# Reading a nanobody's interface with a carrier domain

The surface our nanobody covers is a mostly helical patch where small and branched hydrophobic side chains sit right beside acidic ones. It belongs to a carrier domain-containing protein from Pseudonocardiaceae.

The target sequence: MAAPTRDEVFAVLKEQVLAVAPDLDPVAVVPGASMAELGVDSLDRVDVVVAAVEALGVDAPLHGLGRAANLGELTELLRAGVAP

The starting nanobody: EVQLVESGGGLVQAGESLRLSCAASGSISGAYMEGWYRQPPGKQREGVAAIIVEGFLIYAESVKGRFAISKANAKNTVYLQMNSLRPEDTAVYYCKVTLRGRFYWGQGTQVTVSS

Backbone model:
């Protein structure tokens, strides 16, 4: 089974962001943005990460994922945690 | 398809305690996250406390040391123990459960803290 691409992982993450914040303009959800800048509540940010971890099968500690500076960095951290 | 019903809200004096309950209509034992949010008068809803799938507890800074979240899986119930209540804790409190990638919300219970 092939490892997911960066774009595939970002798409999953974006889906979760929009699920917690359905009023966001999808155009604003880009790798350079952070969930804080997008106005996502701190607890909802955890929900996004947790949901993405399950969807992708990531094996990584959740607190490390919360240190990502933006969605692009979070994408790379999630991607690195996907089992081969 | 999961329904959440909050209870335990009411009117209390500052410094008093309340315990909120959130009863689920079905099993939530597989939930990633069970949490409490609140919406103060005239403000946006904000996160209060959560239990995540690894058993890790998260609290908003404003409630740390005063509030405690817990759950009883056998009862499909999530609790929020609120101690040392302050007038700024006045809000509608909502239960939220994240299960299989979906978000389920309760209807809310009013907590009013008078000075």
């Amino acid at each position: 089974m092939a490892a997911p691409t960066r774009d595939e992982v970002f798409a999953v993450l974006k889906e979760q962001v929009l699920a917690v914040a359905p009023d966001l303009d999808p155009v604003a959800v880009v790798p350079g943005a952070s969930m804080a800048e997008l106005g996502v509540d701190s607890l909802d940010r955890v929900d996004v990460v947790v949901a993405a971890v399950e969807a992708l099968g990531v094996d990584a500690p959740l607190h490390g994922l919360g240190r990502a500076a933006n969605l692009g960095e979070l994408t790379e951290l999630l991607r690195a945690g996907v089992a081969p | 398809e999961v329904q959440l019903v909050e209870s335990g809200g009411g009117l209390v004096q500052a410094g008093e305690s309340l315990r909120l309950s959130c009863a689920a209509s079905g099993s939530i034992s597989g939930a990633y996250m069970e949490g409490w949010y609140r919406q103060p008068p005239g403000k946006q809803r904000e996160g209060v406390a959560a239990i995540i799938v690894e058993g890790f507890l998260i609290y908003a800074e404003s409630v740390k040391g005063r509030f405690a979240i817990s759950k009883a899986n056998a009862k499909n119930t999530v609790y929020l123990q609120m101690n040392s209540l302050r007038p700024e804790d006045t809000a509608v409190y909502y239960c939220k459960v994240t299960l299989r990638g979906r978000f389920y919300w309760g209807q809310g219970t009013q907590v009013t803290v008078s000075s």

Positions are counted straight along each chain, without an antibody numbering scheme. At the outset, the binder's three variable loops (CDR1, CDR2 and CDR3) all touch the target. The framework joins in too: Tyr37 hydrogen-bonds to target Asp44, and the backbone of Gly47 to target Asp41.

All structures and binding effects here are computed, and none has been tested by experiment. Every mutation is in the binder, and each variant is built from and compared with the baseline, the best design up to that point.

## 1. Positions 32, 50 and 103

Tyr32 in CDR1 lies against target Val50 and Glu54, Ala50 in CDR2 against target Leu43, and Phe103 in CDR3 against target Ala19, Val20 and Asp47. Would tyrosine 32 to phenylalanine, alanine 50 to proline and phenylalanine 103 to valine together be a gain or a loss for binding?

A predicted loss, and the variant has no reliable placement on the target. Proline could distort the backbone and valine has less reach than phenylalanine, but the mutations cannot be judged separately.

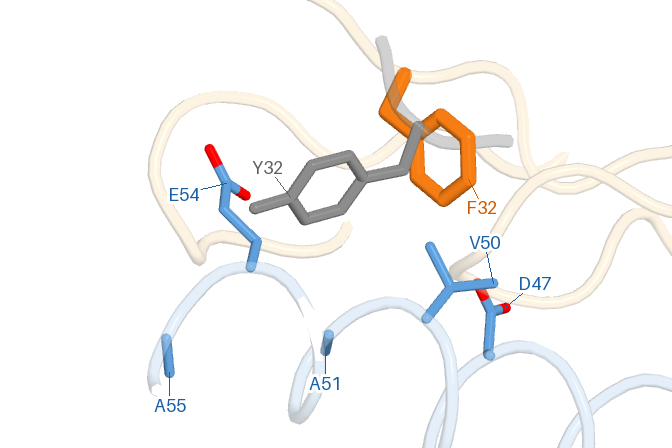
Tyrosine 32 to phenylalanine, overlaid on the earlier pose near target Val50 and Glu54, with the old side chain gray, the new one orange and target residues blue. Here and below, any dashes link polar atoms that lie close in one sampled model; the description keeps to bonds found in a majority of the models.

## 2. Position 50

The methyl group of the binder's Ala50 rests against target Leu43. What happens to binding with alanine 50 to serine?

Binding is predicted to deteriorate, again with no trustworthy pose. Serine adds a hydroxyl, and a leucine side chain offers it no hydrogen-bonding partner, which may explain the cost.

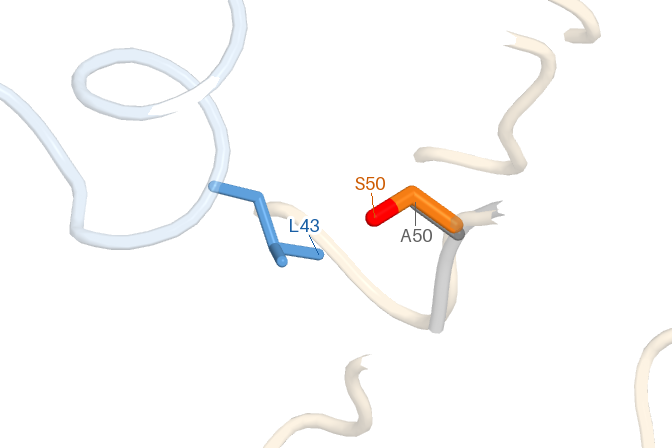
Alanine 50 to serine, beside target Leu43.

## 3. Position 103

The ring of Phe103 touches target Ala19, Val20 and Asp47. Which better describes the phenylalanine 103 to arginine variant: a stronger binder than the baseline, or a weaker one?

A much stronger binder, by prediction. Arg103 still contacts target Val20 and Asp47, but now forms a salt bridge with that aspartate and a hydrogen bond to target Gln16. Elsewhere, the binder's Glu54 loses contact with target Leu62. Arginine seems to suit this mixed site because its long stem can lie along hydrophobic surface while its charged tip meets the acid. This variant becomes the baseline.

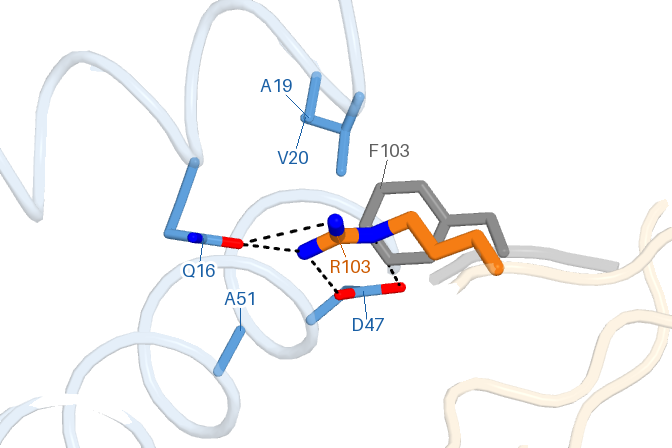
Phenylalanine 103 to arginine, with target Gln16, Ala19, Val20 and Asp47.

## 4. Position 58

Ile58, in the CDR2 region, sits against target Leu43 and Val46. Does isoleucine 58 to leucine weaken or strengthen the association?

Neither, in the model, so the baseline stays. Leu58 retains only the Val46 contact. Meanwhile the binder's Ile52 settles against target Val46, and the backbone of its Gly101 hydrogen-bonds to target Glu54. These small rearrangements may cancel out.

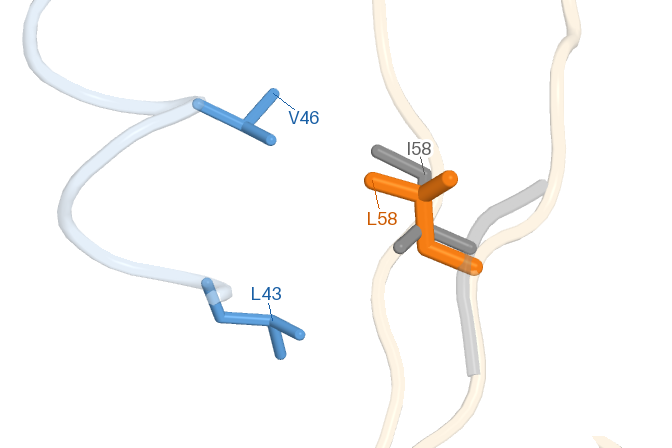
Isoleucine 58 to leucine, next to target Leu43 and Val46.

## 5. Positions 32, 52 and 96

Tyr32 contacts target Val50 and Glu54, Ile52 in CDR2 grazes target Val46 and Leu62, and Lys96 in CDR3 forms salt bridges with target Asp44 and Asp47. Which binds more strongly, the baseline or a variant with tyrosine 32 to tryptophan, isoleucine 52 to proline and lysine 96 to arginine?

The baseline, by a wide predicted margin. Trp32 lies against target Ala51 and Glu54, Pro52 only brushes target Val50, and Arg103 loses its close packing with target Asp47. Arg96 keeps the salt bridges, so lost charge is not the explanation. Added bulk or a proline-constrained loop could be, though no single mutation can be blamed.

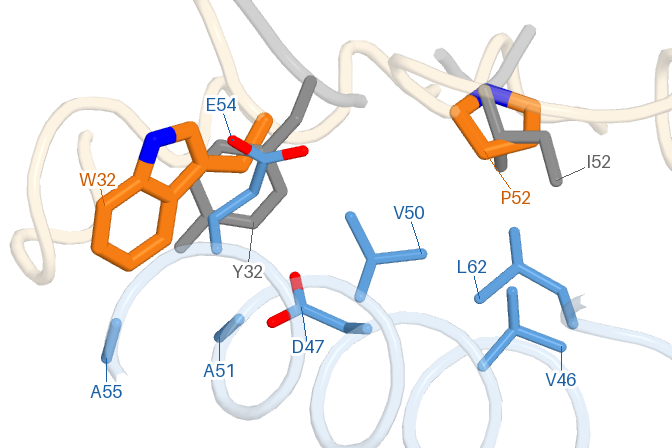
Tyrosine 32 to tryptophan and isoleucine 52 to proline, with target Val46, Val50, Ala51, Glu54 and Leu62.

## 6. Position 50

With Arg103 in place, the binder's Ala50 still rests on target Leu43. Would alanine 50 to serine be a gain or a loss in this setting?

A predicted loss. Ser50 makes only glancing contact with Leu43, and a new backbone hydrogen bond from Gly101 to target Glu54 does not compensate. The same result in two backgrounds suggests that this spot prefers a nonpolar side chain.

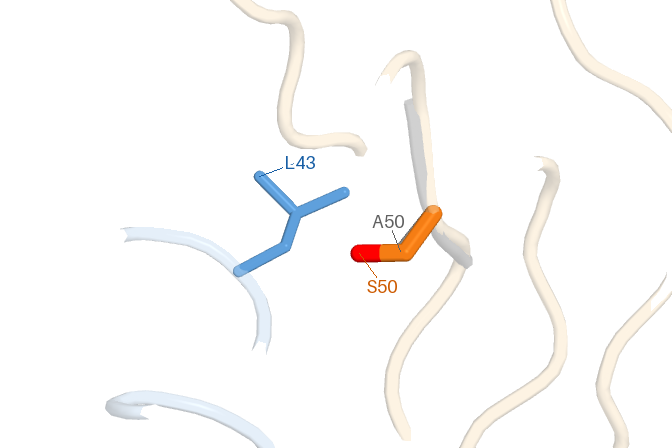
Alanine 50 to serine, with target Leu43.

## 7. Position 96

Lys96 pairs its positive charge with target Asp44 and Asp47. What happens to binding with lysine 96 to histidine?

Predicted binding deteriorates sharply. The salt bridges vanish, His96 hardly reaches Asp47, and the nanobody shifts on the target. Ile52 gains contact with target Val46, but Arg103 no longer lies snugly against target Val20 and Asp47. Histidine is shorter than lysine and mostly uncharged at neutral pH, which probably makes it a poor partner for the aspartates.

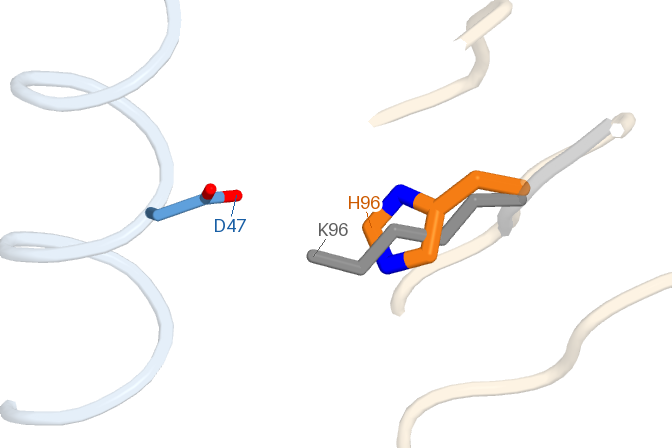
Lysine 96 to histidine near target Asp47, with the old binder overlaid on the new pose.

## 8. Positions 32, 33 and 58

Tyr32 touches target Val50 and Glu54, its CDR1 neighbor Met33 touches target Leu43 and Asp47, and Ile58 touches target Leu43 and Val46. Do tyrosine 32 to alanine, methionine 33 to phenylalanine and isoleucine 58 to leucine make a stronger binder or a weaker one?

A stronger one, the model predicts, and all three mutations enter the baseline. Ala32 keeps the Val50 contact, Phe33 covers Leu43 and Asp47, and Leu58 keeps Val46, which Ile52 now joins. Tyr37 loses its packing against target Leu43, as does Arg103 against target Asp47, though that salt bridge survives.

Leu58 made little difference alone, which points toward the CDR1 pair. A rigid ring beside a small residue may fit the helix better, but their contributions are not separated.

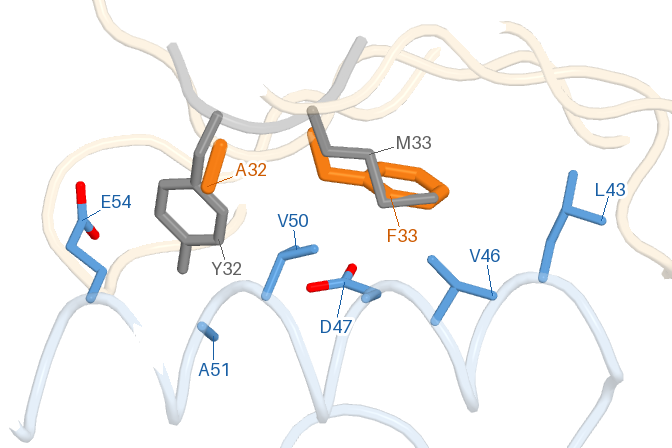
Methionine 33 to phenylalanine and tyrosine 32 to alanine, with target Leu43, Asp47, Val50 and Glu54.

## 9. Positions 57, 100 and 101

Leu57 in CDR2 has no lasting target contact, while Arg100 and Gly101 in CDR3 just skim target Glu54. Do leucine 57 to threonine, arginine 100 to asparagine and glycine 101 to valine weaken or strengthen the association?

Neither, as modeled, and the baseline is kept. Thr57 stays out of contact and Asn100 remains marginal. Val101 meets target Ala51, Glu54 and Ala55, with a backbone hydrogen bond to Glu54, yet the extra contact brings no clear benefit.

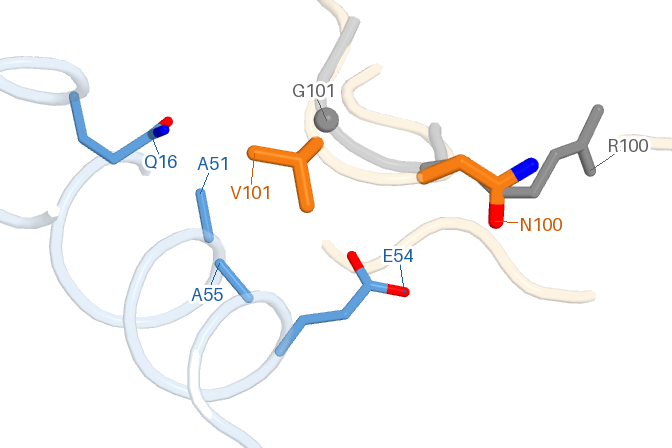
Glycine 101 to valine and arginine 100 to asparagine, near target Ala51, Glu54 and Ala55.

## 10. Position 101

Gly101 has no side chain and only brushes target Glu54. Which binds more strongly, the baseline or glycine 101 to valine alone?

They look equivalent in the prediction, so glycine stays. Val101 rests against target Glu54 and Ala55. There is room for it, but contact at this edge of the interface may be too exposed to count for much.

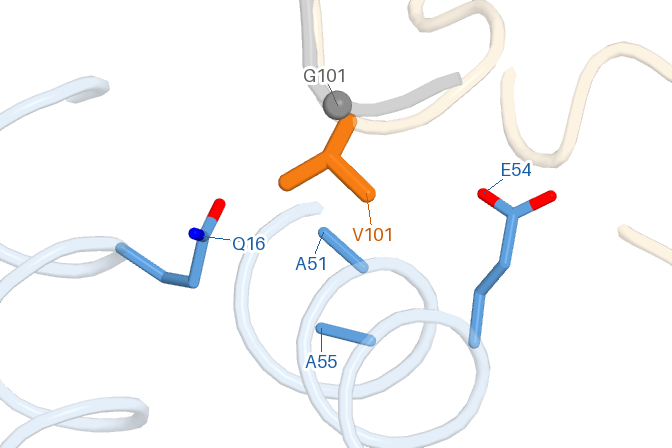
Glycine 101 to valine, with target Ala51, Glu54 and Ala55.

## 11. Positions 54, 100 and 101

The binder's own Glu54, in CDR2, has no steady partner, and Arg100 and Gly101 lightly touch the target's Glu54. Would glutamate 54 to threonine, arginine 100 to asparagine and glycine 101 to valine be a gain or a loss?

Neither is predicted, and the baseline stands. Thr54 reaches target Leu62, Val101 again meets target Glu54 and Ala55, and Asn100 stays peripheral. Extending the interface at both edges apparently adds little.

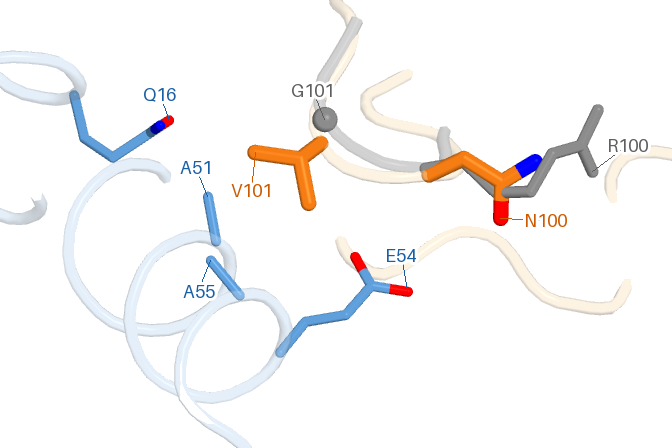
Glycine 101 to valine and arginine 100 to asparagine, beside target Glu54 and Ala55.

## 12. Position 103

Arg103 hydrogen-bonds to target Gln16, lies against Val20 and forms a salt bridge with Asp47. What happens to binding with arginine 103 to tyrosine?

Binding is expected to deteriorate severely. Tyr103 keeps a hydrogen bond to Gln16 and touches target Ala19, Val20 and Asp47, while the binder's Ile52 loses contact with target Val50. The salt bridge is gone, suggesting that packing and a hydrogen bond cannot replace the charge.

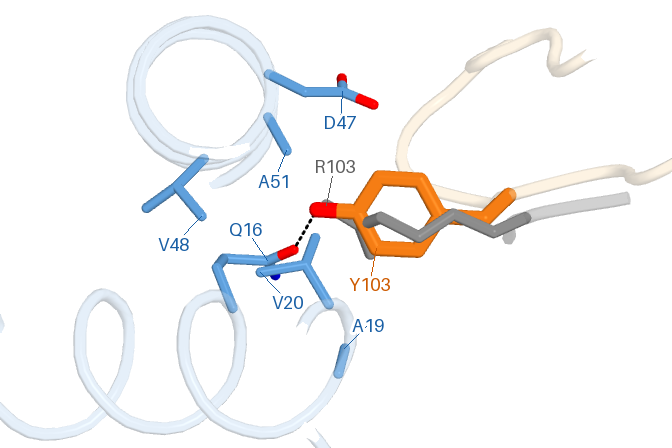
Arginine 103 to tyrosine, among target Gln16, Ala19, Val20 and Asp47.

## 13. Positions 56, 100 and 101

Phe56 in CDR2 makes no consistent target contact, and Arg100 and Gly101 graze target Glu54. Do phenylalanine 56 to leucine, arginine 100 to asparagine and glycine 101 to valine give a stronger binder or a weaker one?

Neither; predicted binding is equivalent, and nothing is carried forward. Leu56 also stays off the target, Asn100 grazes target Glu54, and Val101 meets that residue and Ala55. Position 56 probably lies outside the working interface.

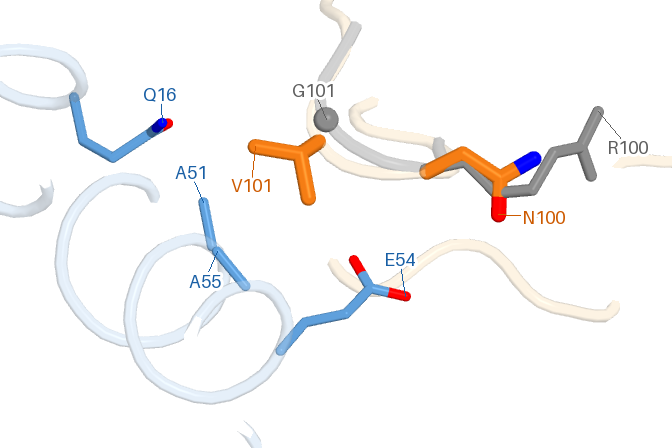
Glycine 101 to valine and arginine 100 to asparagine, with target Ala51, Glu54 and Ala55.

## 14. Position 53

Val53 in CDR2 sits just within reach of target Val50 and Leu62. Does valine 53 to leucine weaken or strengthen the association?

It weakens the modeled association. Leu53 makes fuller contact with those same hydrophobic residues, so the contacts alone do not explain the result.

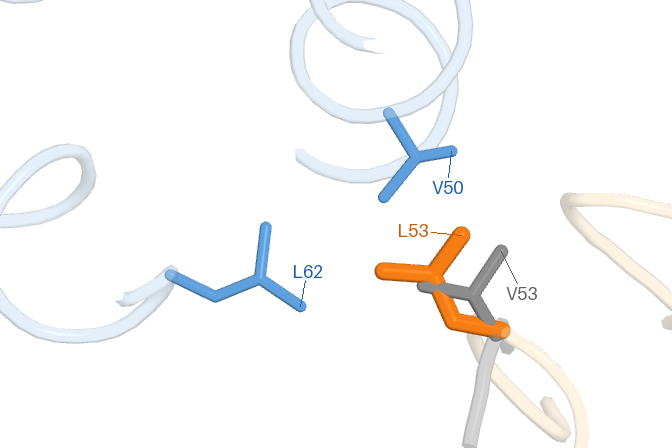
Valine 53 to leucine, near target Val50 and Leu62.

## 15. Position 103

Arg103 links target Gln16, Val20 and Asp47. Which binds more strongly, the baseline or arginine 103 to histidine?

The baseline is predicted to be far stronger. His103 hydrogen-bonds to Gln16 and Asp47, but loses the salt bridge and the Val20 contact. Phenylalanine, tyrosine and histidine all trail arginine here, and a full positive charge on a long side chain is the likely difference.

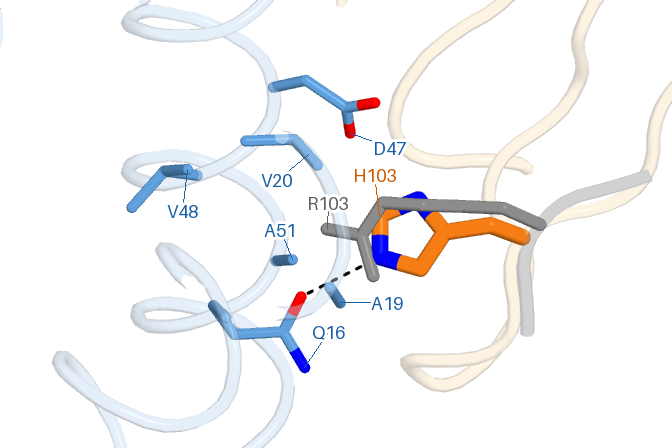
Arginine 103 to histidine, with target Gln16, Val20 and Asp47.

## 16. Positions 33, 96 and 101

Phe33 covers target Leu43 and Asp47, Lys96 pairs with target Asp44 and Asp47, and Gly101 skims target Glu54. Would phenylalanine 33 to arginine, lysine 96 to asparagine and glycine 101 to asparagine be a gain or a loss?

A large predicted loss, with no dependable pose to inspect. Removing the charge at 96 is a plausible cause, given the histidine result there, but the other mutations may contribute.

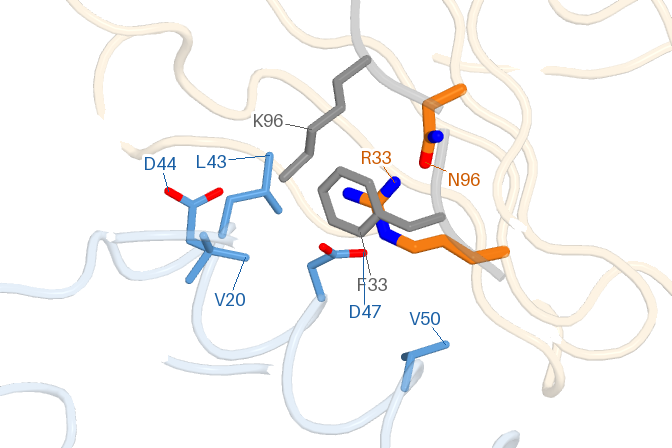
Phenylalanine 33 to arginine and lysine 96 to asparagine, near target Leu43, Asp44 and Asp47.

## 17. Positions 32, 98 and 103

Ala32 touches target Val50, Thr98 in CDR3 hydrogen-bonds to target Asp47, and Arg103 engages target Gln16, Val20 and Asp47. What happens to binding with alanine 32 to serine, threonine 98 to valine and arginine 103 to threonine?

Computed binding falls steeply, and the pose becomes uncertain. Valine lacks the hydroxyl needed at 98 for that hydrogen bond, and threonine lacks arginine's charge. Asp47 therefore probably loses support, although the mutations' effects cannot be disentangled.

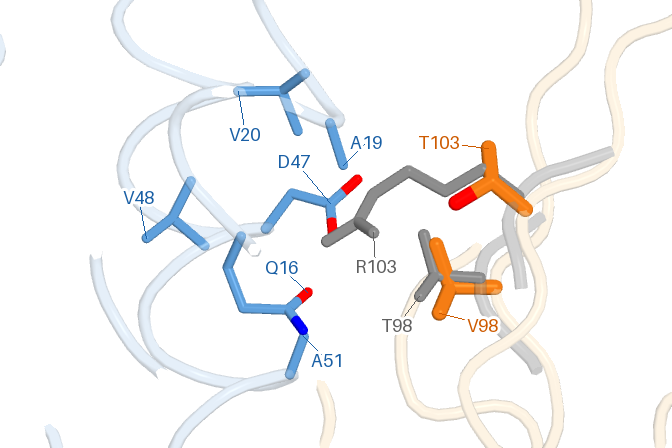
Arginine 103 to threonine and threonine 98 to valine, overlaid on the earlier pose near target Gln16, Val20 and Asp47.

## 18. Position 100

Arg100 makes only slight contact with target Glu54. Does arginine 100 to asparagine alone give a stronger binder or a weaker one?

Neither, according to the model, so arginine stays. Asn100 touches the glutamate just as lightly. Arg100 forms no salt bridge in the baseline, which is probably why its charge is dispensable.

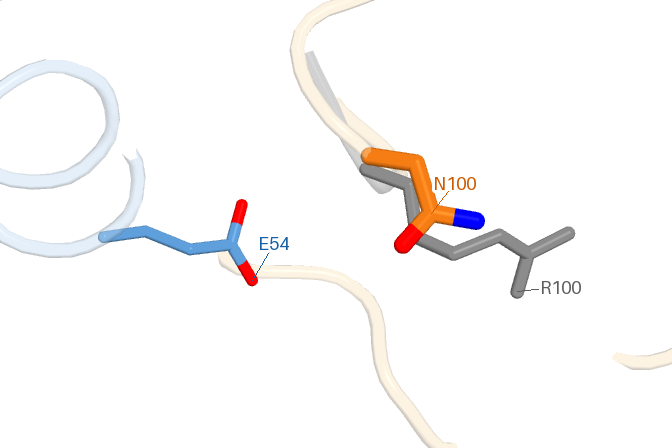
Arginine 100 to asparagine, beside target Glu54.

## What this target wants from a binder

The best design is variant 8, which carries tyrosine 32 to alanine, methionine 33 to phenylalanine, isoleucine 58 to leucine and phenylalanine 103 to arginine. It is predicted to bind far better than the starting nanobody, with a confidently modeled interface.

Its sequence: EVQLVESGGGLVQAGESLRLSCAASGSISGAAFEGWYRQPPGKQREGVAAIIVEGFLLYAESVKGRFAISKANAKNTVYLQMNSLRPEDTAVYYCKVTLRGRRYWGQGTQVTVSS

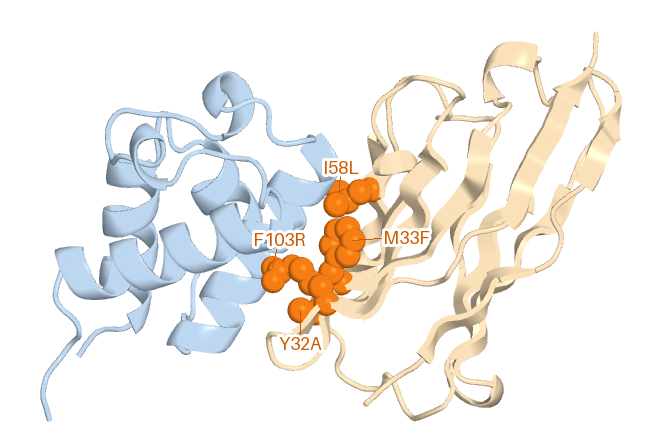
The final complex, with the target pale blue, the binder pale orange and side chains that differ from the start as orange spheres.

Above all, the predictions favor long, positively charged side chains aimed at the target's aspartates. The binder's Lys96 pairs with target Asp44 and Asp47, while Arg103 pairs with Asp47 and also reaches target Gln16 and Val20. Hydrogen bonds complete the network, from Thr98 to target Asp47, Tyr37 to target Asp44 and the Gly47 backbone to target Asp41.

Beside this network, the models favor nonpolar residues over target Leu43, Val46 and Val50. On the binder, that means alanine at 50, the combination of Ala32 and Phe33, Ile52, and either leucine or isoleucine at 58. Binder positions 54, 56, 57, 100 and 101 appear tolerant of the mutations tried, with little to gain from them.

The predictions argue against histidine at 96, an aromatic ring in place of Arg103, serine at 50 and leucine at 53. Combinations that introduce proline into CDR2 also fare poorly, though proline's share is unknown. Keeping the charge pairs intact appears to matter much more than adding contacts around the rim.